# Antibody Fv swaps against a colicin D immunity protein domain

The target is a colicin D immunity protein domain-containing protein from Halobacteria.

Target sequence: MNDKDIIQKYSKLIQRFIQNETTASEFSDEYLDEFIEEDGEFSEETYEILQNMFAEAEAYCENPELRGERDIGEAELRNVATETATKLEQRLKDTDC

Starting Fv, numbered sequentially along each chain: VH: EVQLQQSGAELVRPGASVKLSCTASGFSVRGLLLHWVKQRPEQGLEWIGRIVMFIDLIRYAPKFQDKATITADTSSNTAYLQLSSLTSEDTAVYYCTRMLRRRRPSGVYWGQGTTLTVSS VL: DIQMTQTTSSLSASLGDRVTISCRASQDVSNYLNWYQQKPDGTVKLLIYYASNLYSGVPSRFSGSGSGTDYSLTISNLEQEDIATYFCQQTYAFPFTFGGGTKVEIK

Backbone model:
Amino acid sequence: MNDKDIIQKYSKLIQRFIQNETTASEFSDEYLDEFIEEDGEFSEETYEILQNMFAEAEAYCENPELRGERDIGEAELRNVATETATKLEQRLKDTDC
Amino acid sequence: EVQLQQSGAELVRPGASVKLSCTASGFSVRGLLLHWVKQRPEQGLEWIGRIVMFIDLIRYAPKFQDKATITADTSSNTAYLQLSSLTSEDTAVYYCTRMLRRRRPSGVYWGQGTTLTVSS
Amino acid sequence: DIQMTQTTSSLSASLGDRVTISCRASQDVSNYLNWYQQKPDGTVKLLIYYASNLYSGVPSRFSGSGSGTDYSLTISNLEQEDIATYFCQQTYAFPFTFGGGTKVEIK
């Protein structure tokens, strides 16, 4: 399994958002595009982390007046992105270097 | 070559239920996402909802939340649309499609459509 | 919900004409606006995404423009194969919504 390469790719994408190199809308769109086209082989543990971030990115709605119950704003998206980055860093340590 | 192949036309009675299918072939990706869209002859297109198949993540338009049930069978790359308590207003062509809210979408495909006729 | 309005339901034009189809959103959709072509046989294809970007494999005579609430699809040189109904769609917020369509016929 190629968990290391997958973890590094998605961590880089997430870190750009955390560091304000992309907007929430840009990050959401980029994450959705990258993950939905993903056909690499990696562990179920890594997949579960990435699919949770996909669900939250898809739930992002920029305009608070248009958010339904399942939608989230930028603050929550940043919280989940930070949590995801931490989990991916831990996964990377667990898969050895 | 990527295809979305939909089940055949249906003729059903009012009050019944129907289950339409959409099978994706030529895809090798894990995050397959499929949408359902309704088209009535004098109405435009209406988005019903979508499913992200491998994580069973489903959204419905509020209008369809009590009418439609979207499910999937990931072993066959097939999504289903079940419509309940059918009325003449459910007579339409139903499309499945792969699309996303994205700035740079790729892999956008539409099925051929399934005609549903609800008649006494 | 965001309403999408295409005020022109049908139009006729000659081969080679420039045709412009309008779409208005009930509120700002921030360029999350697609254009689709539906052929008479029911086949649907994406033409334009994110307001102005040409989808892969689509002829360059198609172009999109606009921002905010007002968007347009232009066919610069109408061809016989362009007989179809054209729909706009916003993907800014759920539920996604479509315009009512504009049918293009050739005289």
């Amino acid at each position: 399994m190629n968990d290391k390469d997958i973890i590094q790719k998605y961590s880089k994408l997430i870190q750009r958002f955390i560091q304000n190199e992309t907007t929430a809308s840009e990050f959401s769109d980029e994450y959705l595009d990258e993950f939905i086209e993903e056909d690499g082989e990696f562990s179920e543990e890594t997949y579960e982390i990435l699919q949770n971030m996909f669900a939250e990115a898809e739930a992002y709605c920029e305009n608070p007046e248009l958010r339904g119950e399942r939608d989230i704003g930028e603050a929550e998206l940043r919280n989940v992105a930070t949590e995801t980055a931490t989990k991916l860093e831990q996964r990377l340590k667990d898969t050895d270097c | 070559e990527v295809q979305l192949q939909q089940s055949g036309a249906e003729l059903v009675r009012p009050g019944a239920s129907v289950k339409l299918s959409c099978t994706a072939s030529g895809f090798s990706v894990r995050g397959l996402l499929l949408h359902w869209v309704k088209q009535r002859p004098e109405q435009g297109l209406e988005w019903i909802g979508r499913i992200v198949m491998f994580i069973d993540l489903i959204r419905y338009a509020p209008k369809f939340q009590d009418k439609a049930t979207i499910t999937a069978d990931t072993s066959s790359n097939t999504a289903y649309l079940q419509l309940s308590s059918l009325t003449s207003e459910d007579t339409a062509v139903y499309y499945c499609t792969r699309m996303l809210r994205r700035r740079r979408p790729s892999g956008v495909y539409w099925g051929q459509g399934t005609t549903l006729t609800v008649s006494s | 919900d965001i309403q999408m309005t295409q005020t022109t339901s049908s139009l006729s034009a000659s081969l080679g004409d420039r045709v412009t189809i309008s779409c208005r959103a009930s509120q700002d959709v921030s360029n999350y606006l697609n254009w689709y072509q539906q052929k008479p046989d029911g086949t649907v294809k994406l033409l334009i995404y994110y307001a102005s970007n040409l989808y892969s494999g689509v002829p360059s005579r198609f172009s999109g423009s606009g921002s905010g609430t007002d968007y347009s699809l232009t066919i610069s040189n109408l061809e016989q194969e362009d007989i179809a109904t054209y729909f706009c769609q916003q993907t800014y917020a759920f539920p996604f919504t479509f315009g009512g369509g504009t049918k293009v016929e050739i005289k």

All structures and binding changes here are computed predictions, and none has been confirmed by measurement.

## Variant 1: VH p.Val52Ala/p.Arg103Thr, VL p.Tyr92Arg

VH Val52 (CDR-H2) rests against target Phe54, VH Arg103 (CDR-H3) forms salt bridges with target Glu26 and Asp29, and VL Tyr92 (CDR-L3) covers target Glu62, Asn63 and Leu66.

Together the swaps are predicted to impair binding, so the start remains the incumbent. Alanine loses the phenylalanine contact, threonine loses the bridges, and the new arginine keeps only target Leu66. Any of these losses could contribute.

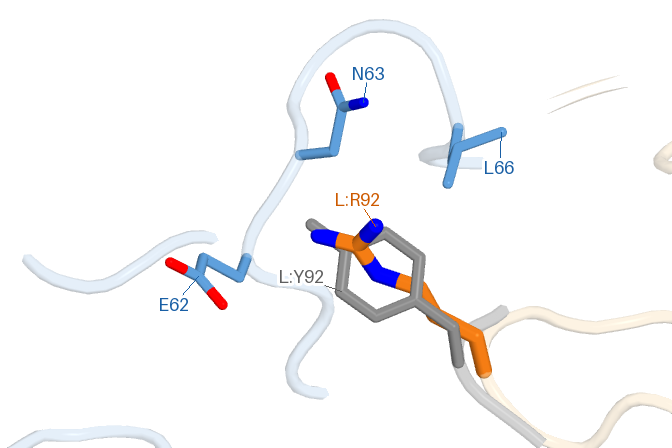
VL p.Tyr92Arg, with the old side chain gray, the new one orange, and target Glu62, Asn63 and Leu66 blue. These views use one predicted model apiece and draw its polar contacts as dashes; some don't hold up in repeat predictions, and the text doesn't count them.

## Variant 2: VH p.Gly31Asp/p.Ile55Thr/p.Arg59Asn

VH Gly31 (CDR-H1) grazes target Ile36. In CDR-H2, VH Ile55 lies against target Gln51, and VH Arg59 pairs with target Glu58 and Asp71.

This variant is expected to be a weaker binder. The pose shifts, aspartate finds no steady partner, threonine meets target Ala55, and asparagine makes no salt bridge. Lost charge pairing is one plausible cause.

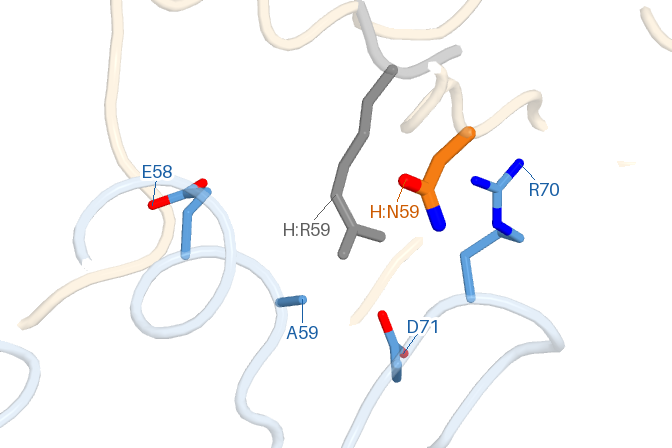
VH p.Arg59Asn beside target Glu58, Arg70 and Asp71.

## Variant 3: VH p.Ser106Glu

VH Ser106 (CDR-H3) hydrogen-bonds to target Glu37.

Predicted binding is essentially unchanged, and the incumbent stays. Glutamate only brushes that residue, suggesting the hydrogen bond matters little in this design.

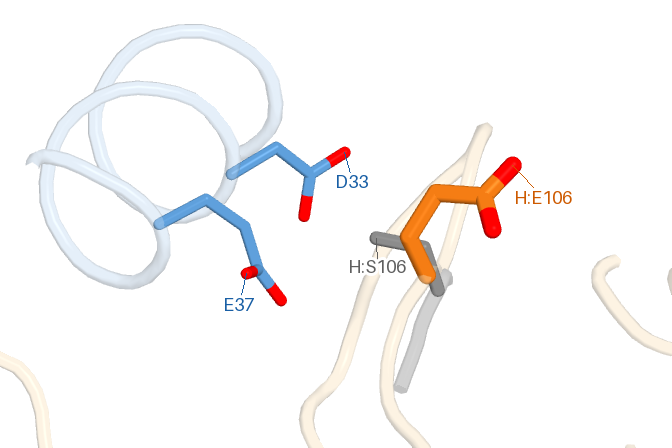
VH p.Ser106Glu near target Asp33 and Glu37.

## Variant 4: VH p.Val29Ser/p.Val52Ile/p.Pro105Trp

VH Val29 (CDR-H1) contacts target Glu37 and Glu38, VH Val52 meets target Phe54, and VH Pro105 (CDR-H3) has no lasting contact.

The combination is predicted to improve binding and becomes the incumbent. Serine hydrogen-bonds to the backbone of target Ile36, isoleucine spans target Phe54 and Ala55, and tryptophan skims target Asp33 and Glu37. A polar anchor and fuller hydrophobic packing may outweigh contacts lost at VH Leu57 and Ser106, though no swap is tested alone.

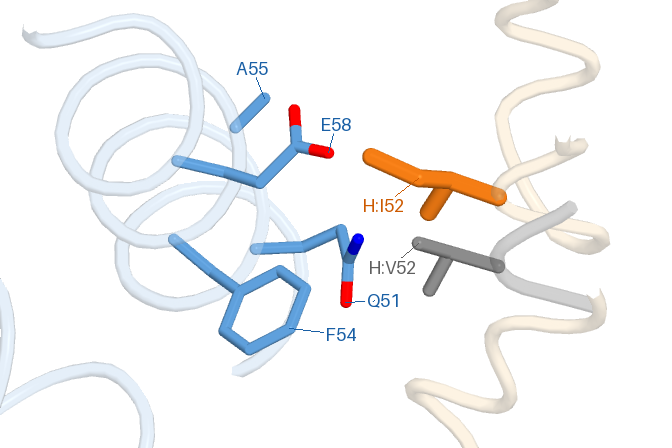
VH p.Val52Ile beside target Phe54 and Ala55.

## Variant 5: VH p.Leu33Phe

In the new incumbent, VH Leu33 (CDR-H1) sits against target Phe54.

A weaker binder is expected. The ring reaches target Ile36 as well as Phe54, but VH Phe54 loses target Tyr47. The extra bulk may disturb neighbouring packing.

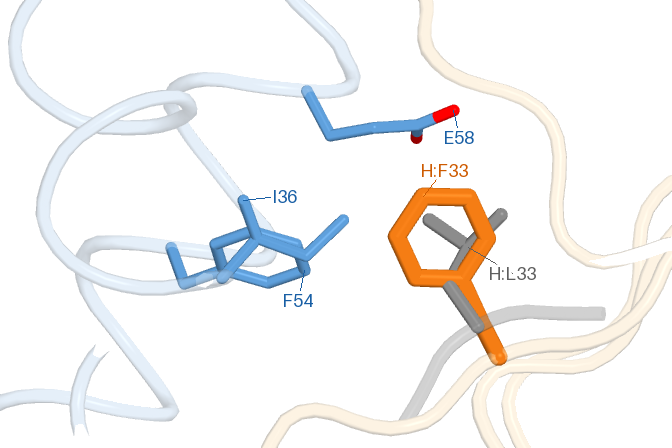
VH p.Leu33Phe among target Ile36, Phe54 and Glu58.

## Variant 6: VH p.Ser29Asp/p.Arg59Lys

VH Ser29 bonds to the backbone of target Ile36, and VH Arg59 now pairs with target Asp71.

These swaps are predicted to impair binding. Lysine keeps the salt bridge and bonds to the backbone of target Glu69, but aspartate disengages, and VH Arg103 loses its bridge to target Asp29. A carboxylate probably substitutes poorly for a hydroxyl donor beside an acidic surface.

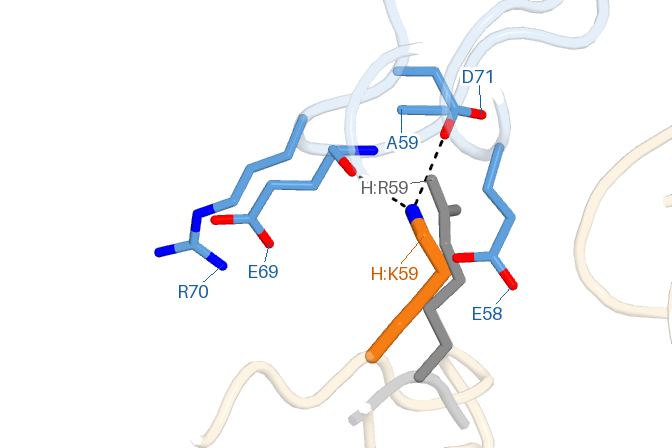
VH p.Arg59Lys near target Glu58, Glu69 and Asp71.

## Variant 7: VL p.Gln27Val

VL Gln27 (CDR-L1) leans on target Leu66.

Binding is expected to stay about level, and the swap is not kept. Valine holds the same contact, so either side chain seems adequate. A new bond from VH Ser28 to the backbone of target Glu37 brings no evident benefit.

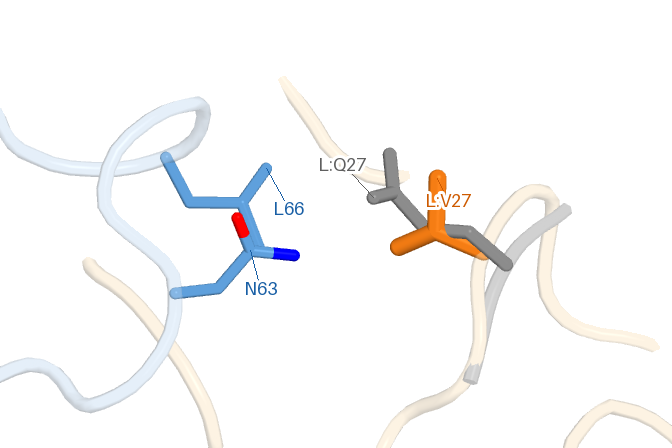
VL p.Gln27Val beside target Asn63 and Leu66.

## Variant 8: VH p.Gly107Pro, VL p.Ser30Gln/p.Phe94Val

VH Gly107 (CDR-H3) grazes target Glu37, VL Ser30 (CDR-L1) has no steady partner, and VL Phe94 (CDR-L3) rests on target Glu58.

The result is expected to be a weaker binder. Proline and glutamine make only glancing contacts, and valine falls short of the target. Although VH Arg59 regains target Glu58, VH Leu33, Ile52 and Phe54 lose packing contacts. A looser interface may be responsible.

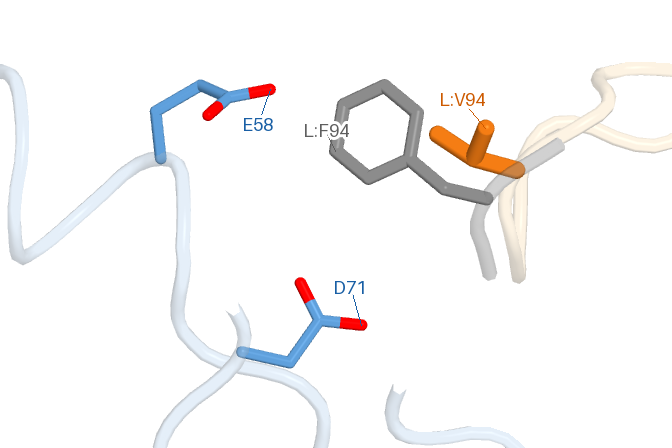
VL p.Phe94Val with target Glu58 and Asp71.

## Variant 9: VH p.Arg50Met/p.Ile52Thr/p.Gly107Ser

VH Arg50 (CDR-H2) forms a salt bridge with target Glu58, VH Ile52 covers target Phe54 and Ala55, and VH Gly107 brushes target Glu37.

This set is predicted to impair binding severely. The complex cannot be modelled reliably, leaving the new contacts unknown. Removing a charge pair while making a hydrophobic contact polar is a possible explanation.

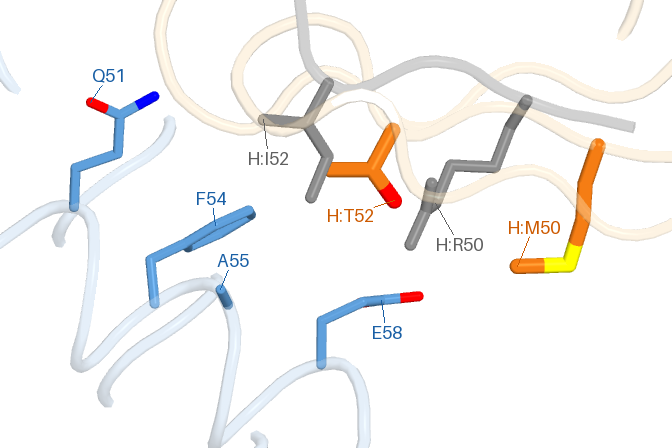
VH p.Arg50Met/p.Ile52Thr with target Phe54, Ala55 and Glu58.

## Variant 10: VH p.Leu57Glu/p.Arg59Pro

VH Leu57 (CDR-H2) lightly touches target Ala55, while VH Arg59 pairs with target Asp71.

A much weaker binder is expected. Glutamate lies against target Arg70, and proline has no stable contact. Besides removing the salt bridge, proline may strain the backbone.

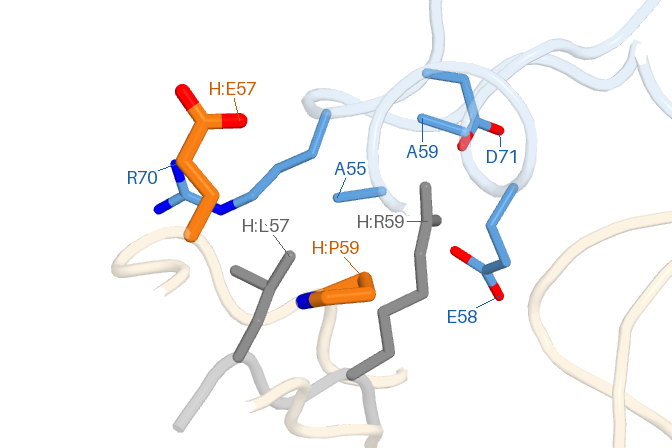
VH p.Leu57Glu/p.Arg59Pro near target Ala55, Arg70 and Asp71.

## Variant 11: VH p.Arg102Leu

VH Arg102 (CDR-H3) forms a salt bridge with target Asp33.

The swap is predicted to improve binding and is carried forward. Leucine makes no steady target contact, so the contacts do not explain the gain. Reduced charge crowding in this arginine-rich loop is one possibility.

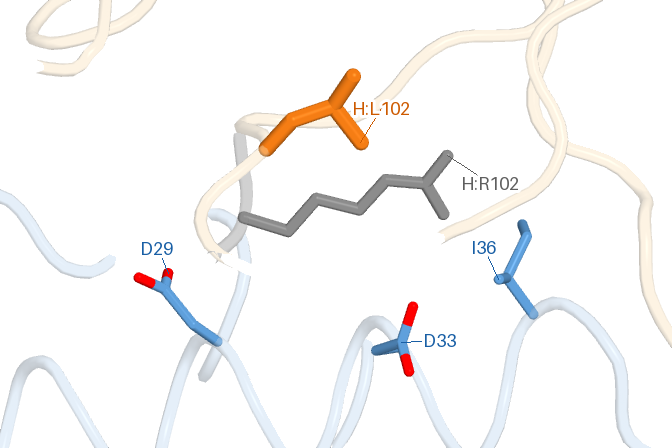
VH p.Arg102Leu with target Asp29, Asp33 and Ile36.

## Variant 12: VH p.Leu102Ala/p.Arg103His

VH Leu102 lacks a regular partner, and VH Arg103 lies along target Glu26 and Asp29.

This variant is expected to be a stronger binder and takes over as incumbent. Alanine tucks against target Asp29, while histidine just reaches target Asp33. That aspartate gains packing from VH Leu100 and hydrogen bonds from the backbones of VH Arg104 and Trp105. Smaller side chains may let the loop settle closer to the helix.

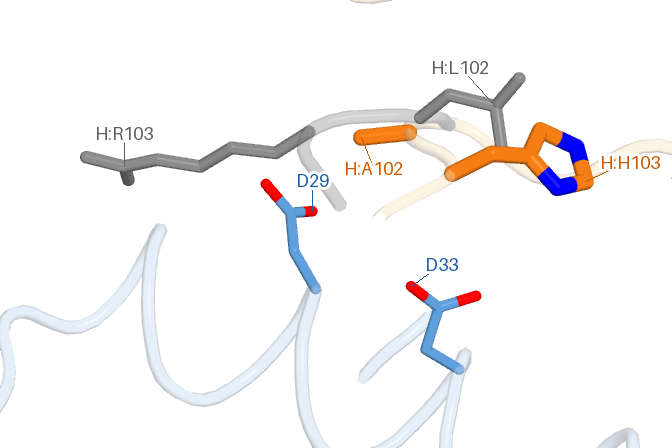
VH p.Leu102Ala/p.Arg103His near target Asp29 and Asp33, with the old binder laid onto the new pose.

## Variant 13: VH p.Ser106Pro, VL p.Phe94Val

VH Ser106 now bonds to target Asp33 through both backbone and side chain, and touches target Glu37. VL Phe94 rests on target Glu58.

The pair is predicted to impair binding greatly. Proline only grazes target Glu37, valine disengages, and VH Trp105 loses its backbone bond to target Asp33. Lacking both amide hydrogen and hydroxyl, proline probably disrupts this network, though the VL swap may also contribute.

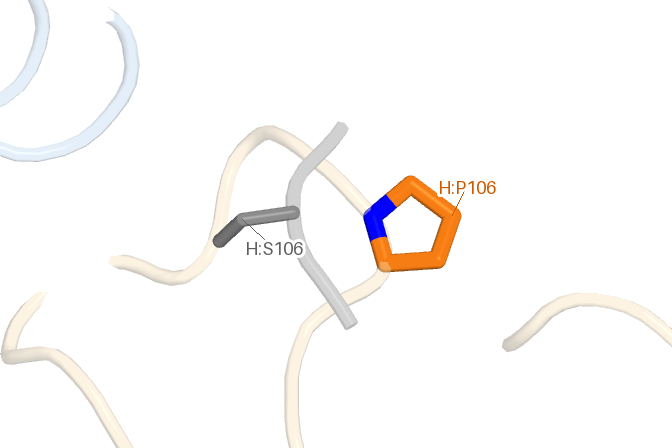
VH p.Ser106Pro, with the old binder laid onto the new pose and no target residue close enough to draw.

## Variant 14: VH p.Ile55Phe

VH Ile55 contacts target Gln51.

With phenylalanine, the Fv is expected to be a weaker binder. The ring keeps that contact and adds target Asn52, so the contacts leave the decline unexplained.

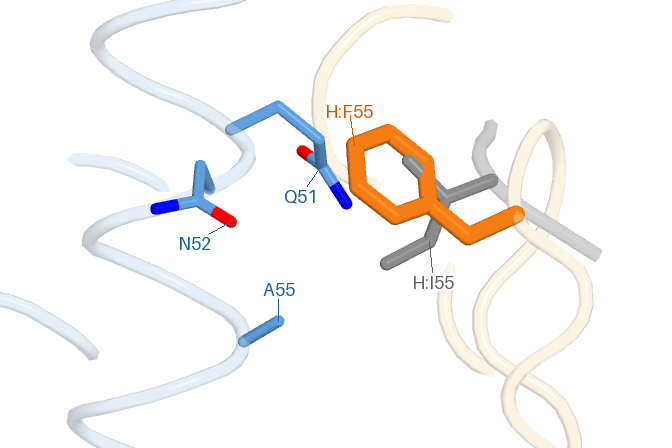
VH p.Ile55Phe beside target Gln51, Asn52 and Ala55.

## Variant 15: VH p.Leu100Val/p.Ser106Met

VH Leu100 (CDR-H3) nestles against target Leu32, Asp33 and Ile36, while VH Ser106 bonds to target Asp33 and touches Glu37.

These swaps are predicted to impair binding sharply. Neither new residue holds a contact, the pose shifts, and VH Ser29 loses its anchor. Valine may be too short for the patch, and methionine cannot replace the hydroxyl bond.

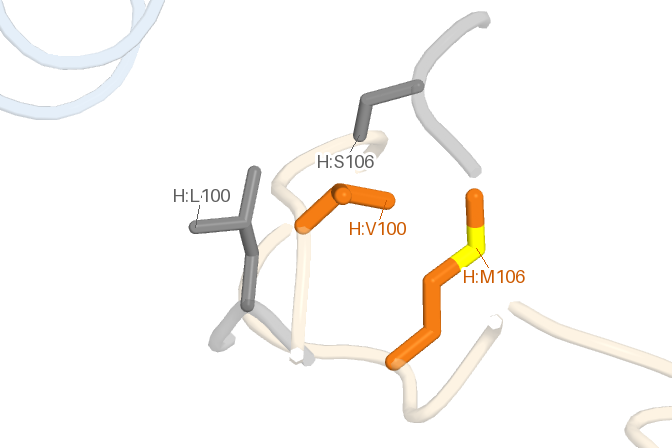
VH p.Leu100Val/p.Ser106Met, with the old binder laid onto the new pose and no target residue within drawing range.

## Variant 16: VH p.Ser29Tyr/p.Phe54Leu

VH Ser29 bonds to the backbone of target Ile36 and touches target Glu37 and Glu38. VH Phe54 (CDR-H2) spans target Tyr47 and Gln51.

The variant is expected to be a weaker binder. Tyrosine meets target Glu37 and Asp39 without the backbone bond, and leucine keeps only target Tyr47. These losses apparently outweigh new hydrogen bonds from VH Ser28 and VL Tyr92.

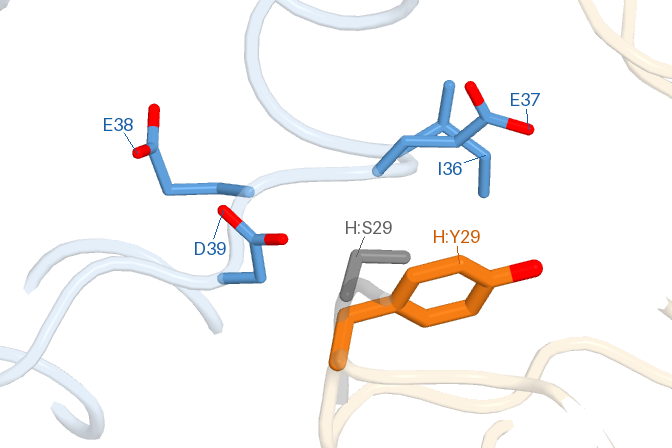
VH p.Ser29Tyr beside target Ile36, Glu37, Glu38 and Asp39.

## Final design: VH p.Val29Ser/p.Val52Ile/p.Arg102Ala/p.Arg103His/p.Pro105Trp

Variant 12 is the overall best and is expected to be a far stronger binder than the start. VL is unchanged.

Final sequence: VH: EVQLQQSGAELVRPGASVKLSCTASGFSSRGLLLHWVKQRPEQGLEWIGRIIMFIDLIRYAPKFQDKATITADTSSNTAYLQLSSLTSEDTAVYYCTRMLRAHRWSGVYWGQGTTLTVSS VL: DIQMTQTTSSLSASLGDRVTISCRASQDVSNYLNWYQQKPDGTVKLLIYYASNLYSGVPSRFSGSGSGTDYSLTISNLEQEDIATYFCQQTYAFPFTFGGGTKVEIK

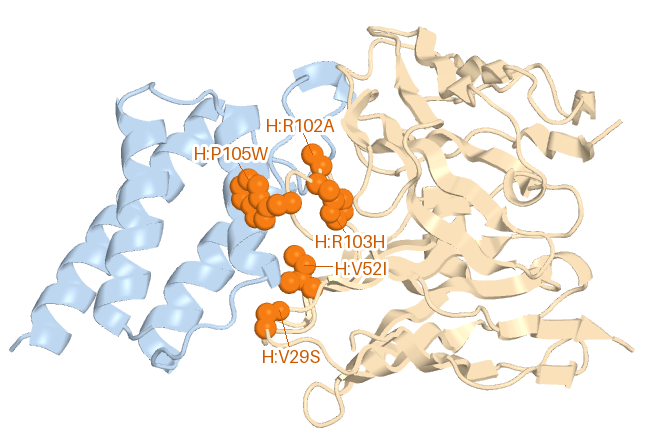
The final complex, with the target pale blue, the binder pale orange and side chains that differ from the start as orange spheres.

## What the target wants

The predictions favor a CDR-H3 that presents its backbone to target Asp33, with leucine at VH 100, serine at VH 106, and alanine and histidine replacing arginine at VH 102 and 103. Positive charge seems useful at particular sites on this acidic surface: VH Arg50, Arg59, Arg98 and Arg101 pair with target Glu58, Asp71, Glu37 and Asp29, respectively, although the last two arginines are never swapped.

The favored design also has a small hydrogen-bond donor at VH 29, aliphatic side chains at VH 33, 52 and 55, and aromatic rings at VH 54, VL 92 and VL 94. Many of these preferences rest on combined swaps and remain tentative.

The predictions argue against phenylalanine at VH 33 or 55, despite the added contacts. They most strongly disfavor the combinations that remove VH Arg50, put proline at VH 59, or break the bonds from VH Ser106 to target Asp33.